A mostly helical protein surface with charged and nonpolar side chains side by side poses an awkward problem: a binder has to cover the greasy parts without stripping water from charges it cannot compensate. The target here is a site-specific integrase from Halobacteria, and the binder is a 126-residue nanobody. All the structures and binding outcomes that follow are computed predictions, with no experimental measurement behind them.

The target sequence is: MGVYKQLADVPESDRLETYAAEYEGQDTWTEFLEMYLFERYNSDRFKEDARRAGRYWKAHMETCGRHHALATPEDVETWMAALLDRVQVKTAYNSYWVRVERFYWWLQWHTDHPHVYHPPLIAAAAGGAAGTVWEEKISRGRDTDNA

The starting nanobody is: EVQLVESGGGLVQAGGSLRLFCAASGFTSNIYLTAWLRQAPGKRREWVADIILGRYPAYADSVKDRFTISRDNAKNTVSLQMNSLKPEDTAIYFCARGRFFIPAGPPDDEGAYDYWGQGTQVTVSS

Computed backbone of the complex, before any changes:
């Protein structure tokens, strides 16, 4: 089963909202940190920043009425819009987007998670605030590749 | 119209306990971050703890395992239970709140929060 790039192409049975009962009460963000992220980066400052980003993501998702592993693309867009109202694009990207993007990539290739699409990338493809933050990622890649 | 009021400060011997309260009024949203910060004479203000939506607490390393932040939904207050107090905990303690649960900057920066209380003195004698 491939990665879907548009929500409209995702069969209803594969939509993340159908998995709400399976995720109730689970701290999937901490699982991501301990199984993947902290194996690669383990300074005290990095860990503190990753936990802080997770707290903010979980709080946002609670206001959306969904588990933090089961976001819609609109949930991501709403979060990015709120961040850009308070912080610069570079901060939204470096402190928040990168970690949530990695979280959903980790979910997609993890054998115990049903993720067949990537809500942040779908949101970015639609433009808006997520697209603005995504442009920061692309500009960093271009700068690096211009050598 | 919007107010944060701290209470519960006082004088206590080292090893003792105090409970601080932050009462909020005039807020039109339930989406908020509430933080406790402290400032000793001649020192920079430092972040102590915060809580988001009453459910997501975090603590500075210097107070971890000794302090507990919580929200009392019945009274719309946030409290800070401070145990095993040390003379180094002596400071004016402030509660602060942002308009949203994402702060506008680093947690120890005054600009990270939109509303501040007047402060309550905590003095820990040796």

Numbering runs sequentially along each chain and follows no antibody scheme. Both chains happen to have an Arg55 and a Tyr56, so keep an eye on whose is whose. In the starting model, CDR2 lies against the target helix that carries Arg55, Ala59 and Glu62, while CDR3 reaches across to target Trp79, Leu83 and Arg86. Each mutant is made from the best design so far, the reference, and compared with it.

Here is what Pro57Thr in CDR2 does to the binder: it raises the predicted affinity. Proline only grazes target Arg55, and threonine does the same. The new contact turns up in CDR3, where binder Ile102 now rests against target Tyr96. Removing the proline ring may let the backbone settle a little differently, but the local contacts do not explain the gain. This mutant becomes the reference.

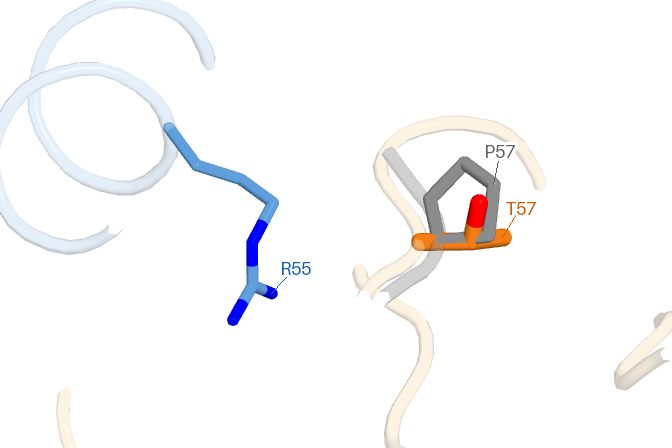
Pro57Thr is shown beside target Arg55, with the old side chain in gray, the new one in orange and the target in blue. In every panel, a dashed line is a polar contact in that particular model; the text goes by what most predictions agree on, which may be fewer bonds.

Phe101Leu, in CDR3, seems not to matter for predicted binding. Phenylalanine covers target Ala59 and His60, whereas the smaller leucine reaches only Ala59. Binder Phe100 also loses its contact with target Ala82, and binder Ile102 its contact with target Tyr96. Apparently these contacts can be spared, and an aliphatic side chain can stand in for the ring. The reference stays as it is.

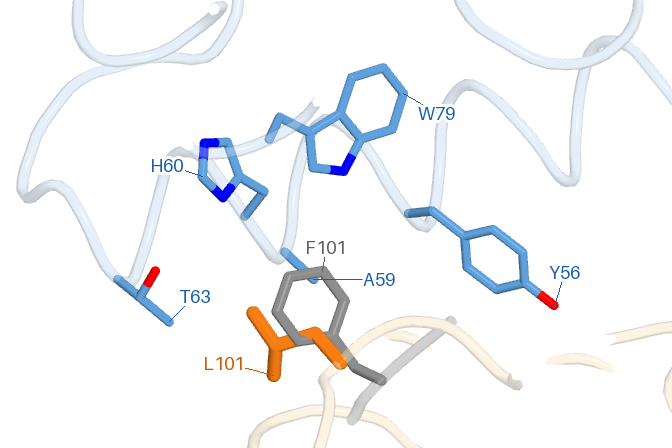
Phe101Leu is shown with target Tyr56, Ala59, His60, Thr63 and Trp79.

The binder bearing Asp50Ser and Tyr56Phe is predicted to stick to the target far worse than the reference. In the reference CDR2, Asp50 forms a salt bridge with target Arg55, and binder Tyr56 lies across target Arg55, Lys58, Ala59 and Glu62, hydrogen bonding to the glutamate. The mutations remove both the carboxylate and the phenolic hydroxyl that make these polar links. The mutant cannot be placed reliably on the target, and this pair alone does not tell us which loss matters more. Neither mutation is kept.

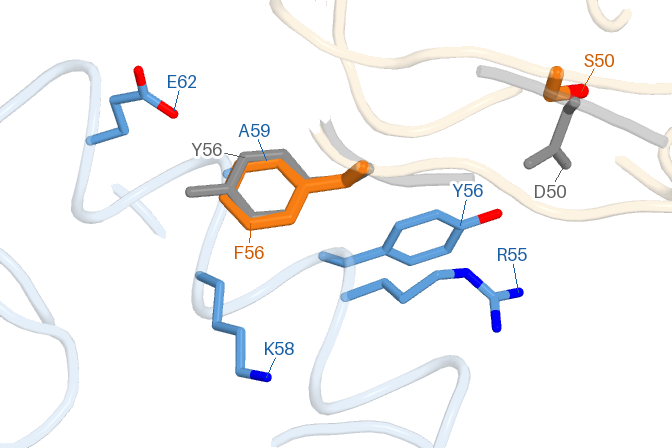
Tyr56Phe and Asp50Ser are shown with target Arg55, Tyr56, Lys58, Ala59 and Glu62.

With Ile102Tyr, computed binding comes out weaker than for the reference. This CDR3 isoleucine nestles among target Tyr56, Trp79, Leu83 and Tyr96, and its backbone hydrogen bonds to target Arg86. Tyrosine keeps the contacts with Tyr56, Trp79 and Leu83 but loses Tyr96 and the hydrogen bond, and a gained contact between binder Arg55 and target Glu62 does not make up the difference. The longer, flatter side chain probably displaces the loop backbone. Isoleucine stays.

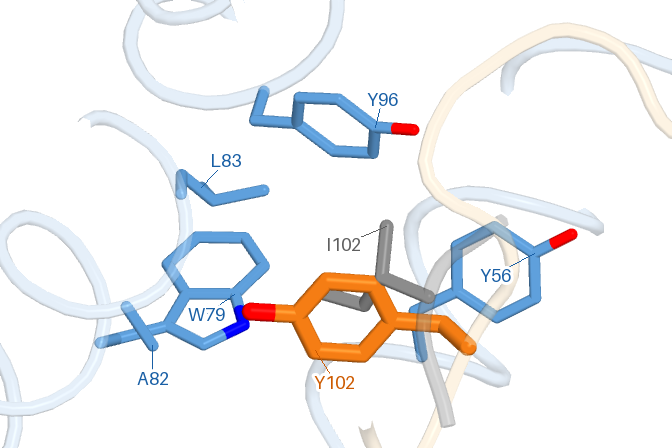
Ile102Tyr is shown among target Tyr56, Trp79, Ala82, Leu83 and Tyr96.

When the binder is modified by Tyr56Glu, its predicted affinity falls steeply. The tyrosine ring offers a broad face to target Ala59 and the neighboring side chains, while its hydroxyl pairs with target Glu62. Glutamate gives up that face and would bring a negative charge close to Glu62. Either could be costly, although there is no trustworthy model of the mutant complex to check against. The mutation is dropped.

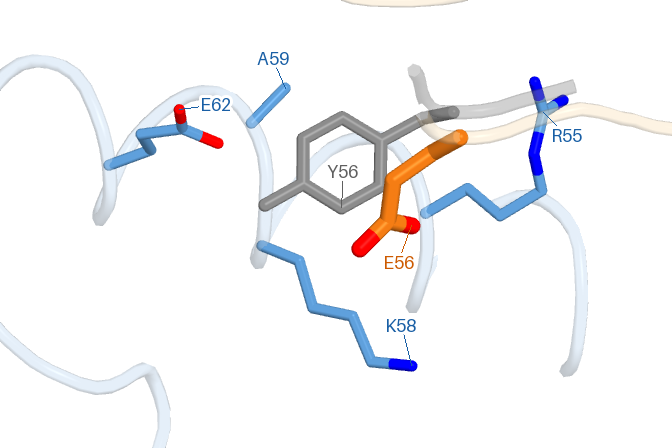
Tyr56Glu is shown with target Arg55, Lys58, Ala59 and Glu62.

Ile52Phe together with Phe101His appears to impair modelled binding severely. In the reference, Ile52 of CDR2 sits against target Tyr56 and Ala59, and binder Phe101 meets the same helix at Ala59 and His60. A rigid ring may not fit where the isoleucine does, and histidine makes position 101 more polar. The mutant's position on the target is uncertain and the two effects cannot be separated. The reference is unchanged.

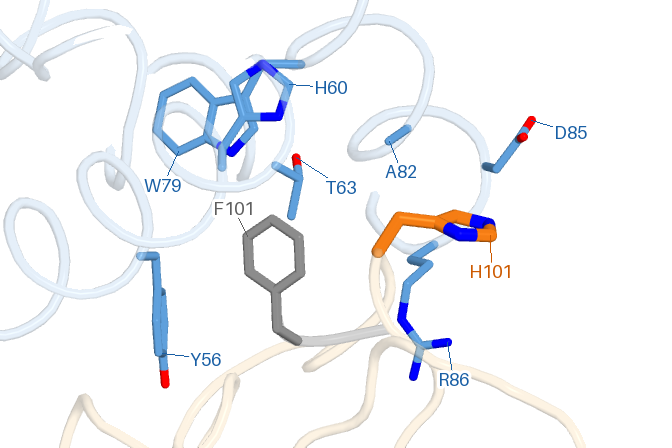
Phe101His is shown with the mutant laid onto the reference pose, near target Tyr56, His60, Thr63, Trp79 and Arg86.

What Ala104Gly does to the binder is lower its predicted affinity. The alanine methyl group in CDR3 leans on target Arg86, while glycine loses that contact and only brushes target Tyr96. Glycine also widens the range of backbone conformations, which may make the loop more costly to order on binding. Alanine is retained.

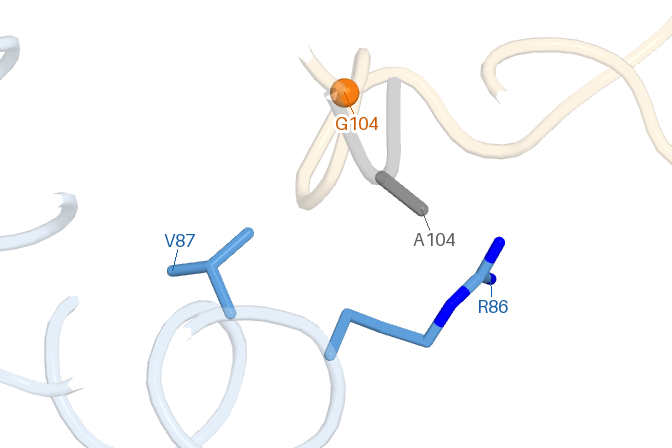
Ala104Gly is shown beside target Arg86 and Val87.

Ala104Leu, at the same position, seems to hurt predicted binding. Leucine still lies against target Arg86, but binder Ile102 loses its backbone hydrogen bond to that arginine, and binder Pro107 comes away from target Arg52. It looks as though the branched side chain is accommodated at the expense of the surrounding loop. The reference again keeps alanine.

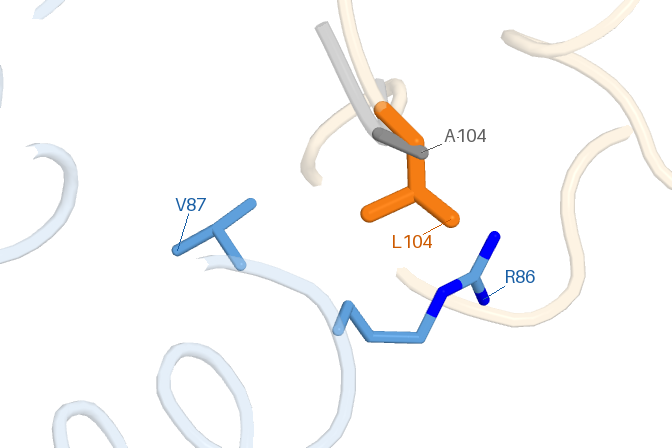
Ala104Leu is shown beside target Arg86 and Val87.

The binder carrying Ile52Val, Ala58Asp and Phe101Ile is expected to hold the target far less well than the reference. The original residues all meet one target helix: Ile52 at Tyr56 and Ala59, Ala58 at Arg55, and Phe101 at Ala59 and His60. Two of the mutations trim nonpolar surface, and the third puts a charge where a methyl group was. An aspartate near an arginine looks attractive on paper, but no dependable bound arrangement emerges, and no single mutation can be blamed. All three are set aside.

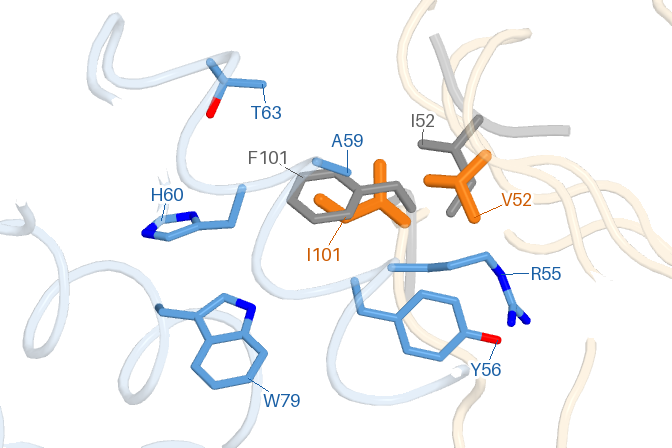
Phe101Ile and Ile52Val are shown with target Arg55, Tyr56, Ala59, His60, Thr63 and Trp79.

With Tyr56Gln in the binder, predicted binding comes out much weaker than for the reference. Glutamine still hydrogen bonds to target Glu62, still touches Ala59, and even makes a backbone hydrogen bond with target Arg55. What goes is the ring's packing against target Arg55, Lys58 and Glu62, along with the contact between binder Ile102 and target Tyr96. This suggests that the position earns its keep by covering the helix, and that hydrogen bonds are a poor substitute. The mutation is not carried forward.

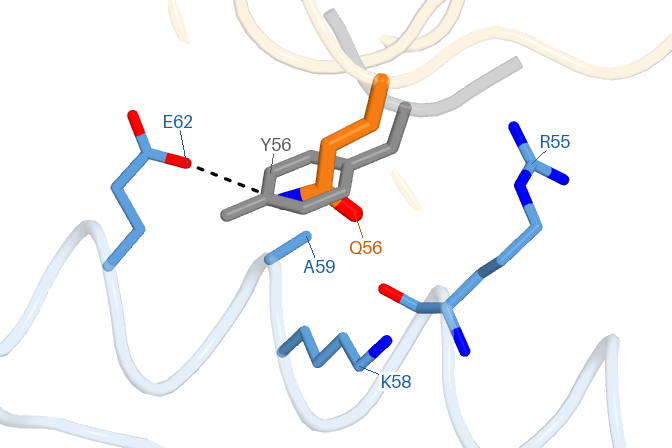
Tyr56Gln is shown with target Arg55, Lys58, Ala59 and Glu62.

When CDR3 is modified by Gly98Thr and Phe100Glu, the computed affinity rises. Gly98 has no persistent contact with the target, and threonine just reaches target Arg86. Phe100 lies on target Ala82 and Arg86; glutamate keeps the Arg86 contact, loses Ala82 and comes near the like charge of target Asp85. The contacts alone hardly explain an improvement. A negative charge may be welcome near Arg86, or threonine may steady the loop, but the pair does not distinguish these. Both mutations enter the reference.

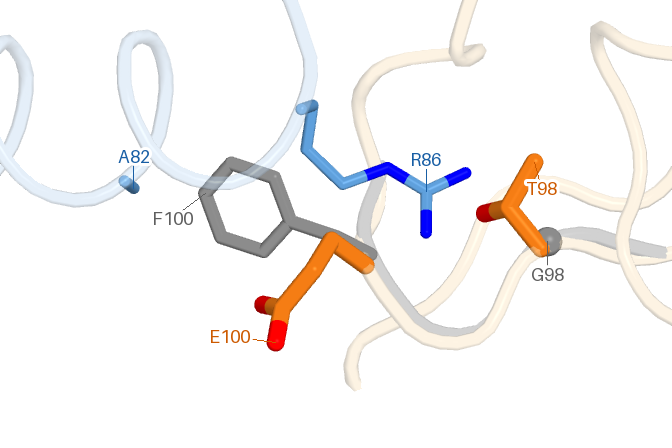
Phe100Glu and Gly98Thr are shown with target Ala82 and Arg86.

Ala104Arg appears to have no real effect on predicted binding. In this reference, alanine only skims target Arg86 and Val87. Arginine lies against Arg86, so added contact may be offset by repulsion between the two positive charges. Its flexible chain may also be easier to accommodate than leucine's early branch, though the two are tested in different backgrounds. Size alone evidently does not govern this position, and alanine remains.

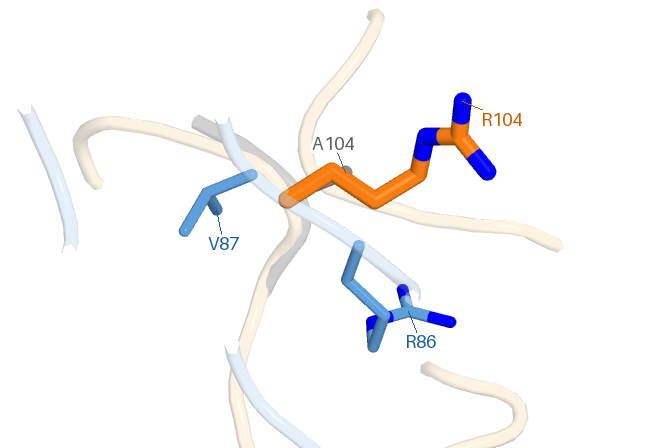
Ala104Arg is shown beside target Arg86 and Val87.

Here is what Asp50Lys and Glu100Tyr do together: they lower the predicted affinity sharply. Lysine replaces the salt bridge partner of target Arg55 with a like charge, while tyrosine replaces the glutamate next to target Asp85 and Arg86. The mutant has no well-defined bound position. Since an earlier reference accommodates an aromatic ring at position 100, the charge reversal is the likelier cause, although it is not tested alone. Neither mutation is kept.

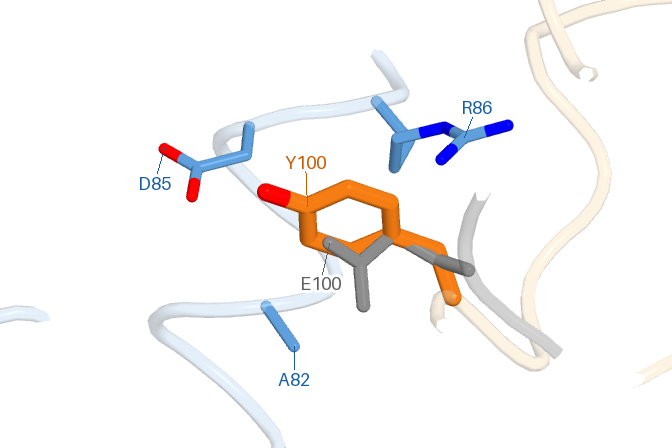
Glu100Tyr is shown with target Ala82, Asp85 and Arg86.

The combination of Ile31Leu and Phe101Leu seems to help predicted binding. In CDR1, leucine makes the same glancing contact with target Thr63 as isoleucine does. At position 101, leucine again keeps target Ala59 and gives up His60. Phe101Leu alone is neutral in the earlier background, which might point to position 31, but the neighboring CDR3 residues have changed since, and no new contact accounts for the gain. The pair goes into the reference.

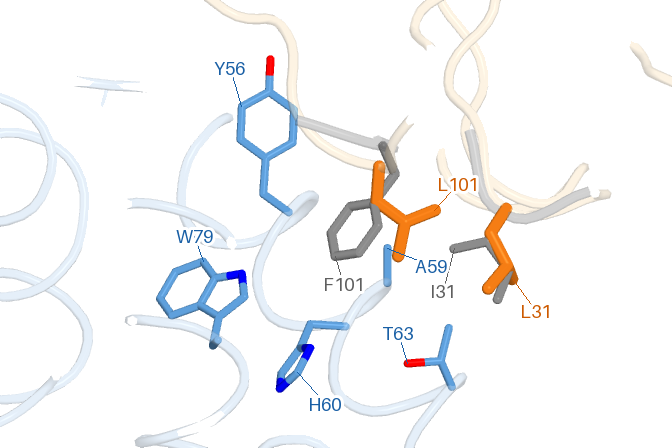
Phe101Leu and Ile31Leu are shown with target Tyr56, Ala59, His60, Thr63 and Trp79.

The binder bearing Tyr32His, Tyr56Phe and Glu100Gly is predicted to stick to the target better than the reference. Position 32 in CDR1 makes no lasting target contact before or after. Phe56 loses the hydrogen bond to target Glu62 but still covers Lys58, Ala59 and Glu62, and adds contact with target Arg55. Glycine at 100 gives up only faint contacts with target Ala82 and Arg86. The credit cannot be divided, but the hydroxyl at 56 is dispensable here, which casts suspicion on Asp50Ser in the earlier pairing with Tyr56Phe. All three mutations are kept.

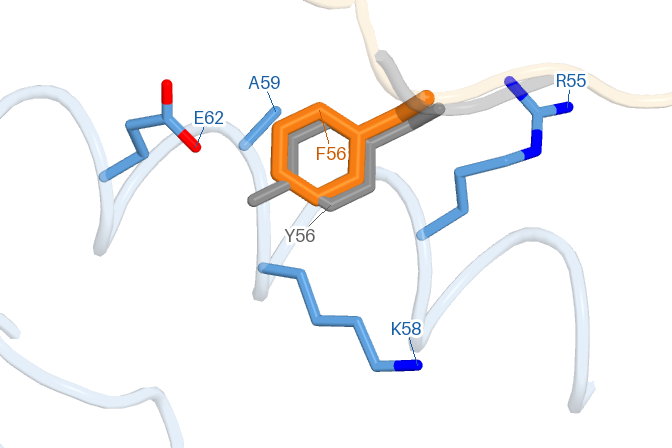
Tyr56Phe is shown with target Arg55, Lys58, Ala59 and Glu62.

This mutant is the best of the series, with a confidently modelled interface and predicted binding far better than that of the start. It differs from the start by Ile31Leu, Tyr32His, Tyr56Phe, Pro57Thr, Gly98Thr, Phe100Gly and Phe101Leu.

Its sequence is: EVQLVESGGGLVQAGGSLRLFCAASGFTSNLHLTAWLRQAPGKRREWVADIILGRFTAYADSVKDRFTISRDNAKNTVSLQMNSLKPEDTAIYFCARTRGLIPAGPPDDEGAYDYWGQGTQVTVSS

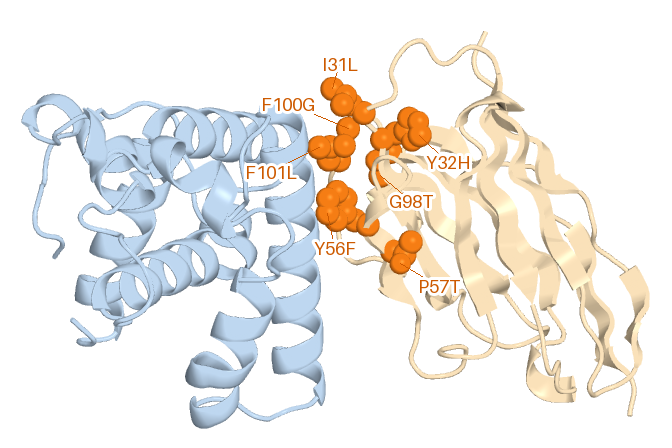
The whole final complex is shown with the target in pale blue, the binder in pale orange and the side chains that differ from the start as orange spheres.

Against this target, the predictions favor a CDR2 that combines nonpolar cover of the helix with complementary charges. That means an aromatic ring at binder position 56, with or without a hydroxyl, aliphatic Ile52 and Leu53 around target Ala59, and salt bridges from binder Asp50 to target Arg55 and from binder Arg55 to target Glu62. In CDR3 they favor isoleucine at 102, against target Tyr56, Trp79 and Leu83, with its backbone bonded to target Arg86, which also pairs with binder Asp114. Leucine suffices at 101, alanine serves at 104, and position 100 can do without a side chain. The case for binder Leu53, Arg55 and Asp114 rests on contacts alone, since they are never mutated.

The predictions argue against glutamate or glutamine at binder position 56, tyrosine at 102, and glycine or leucine at 104. They also discourage replacing binder Asp50 or Ile52, though that evidence comes only from combined mutations.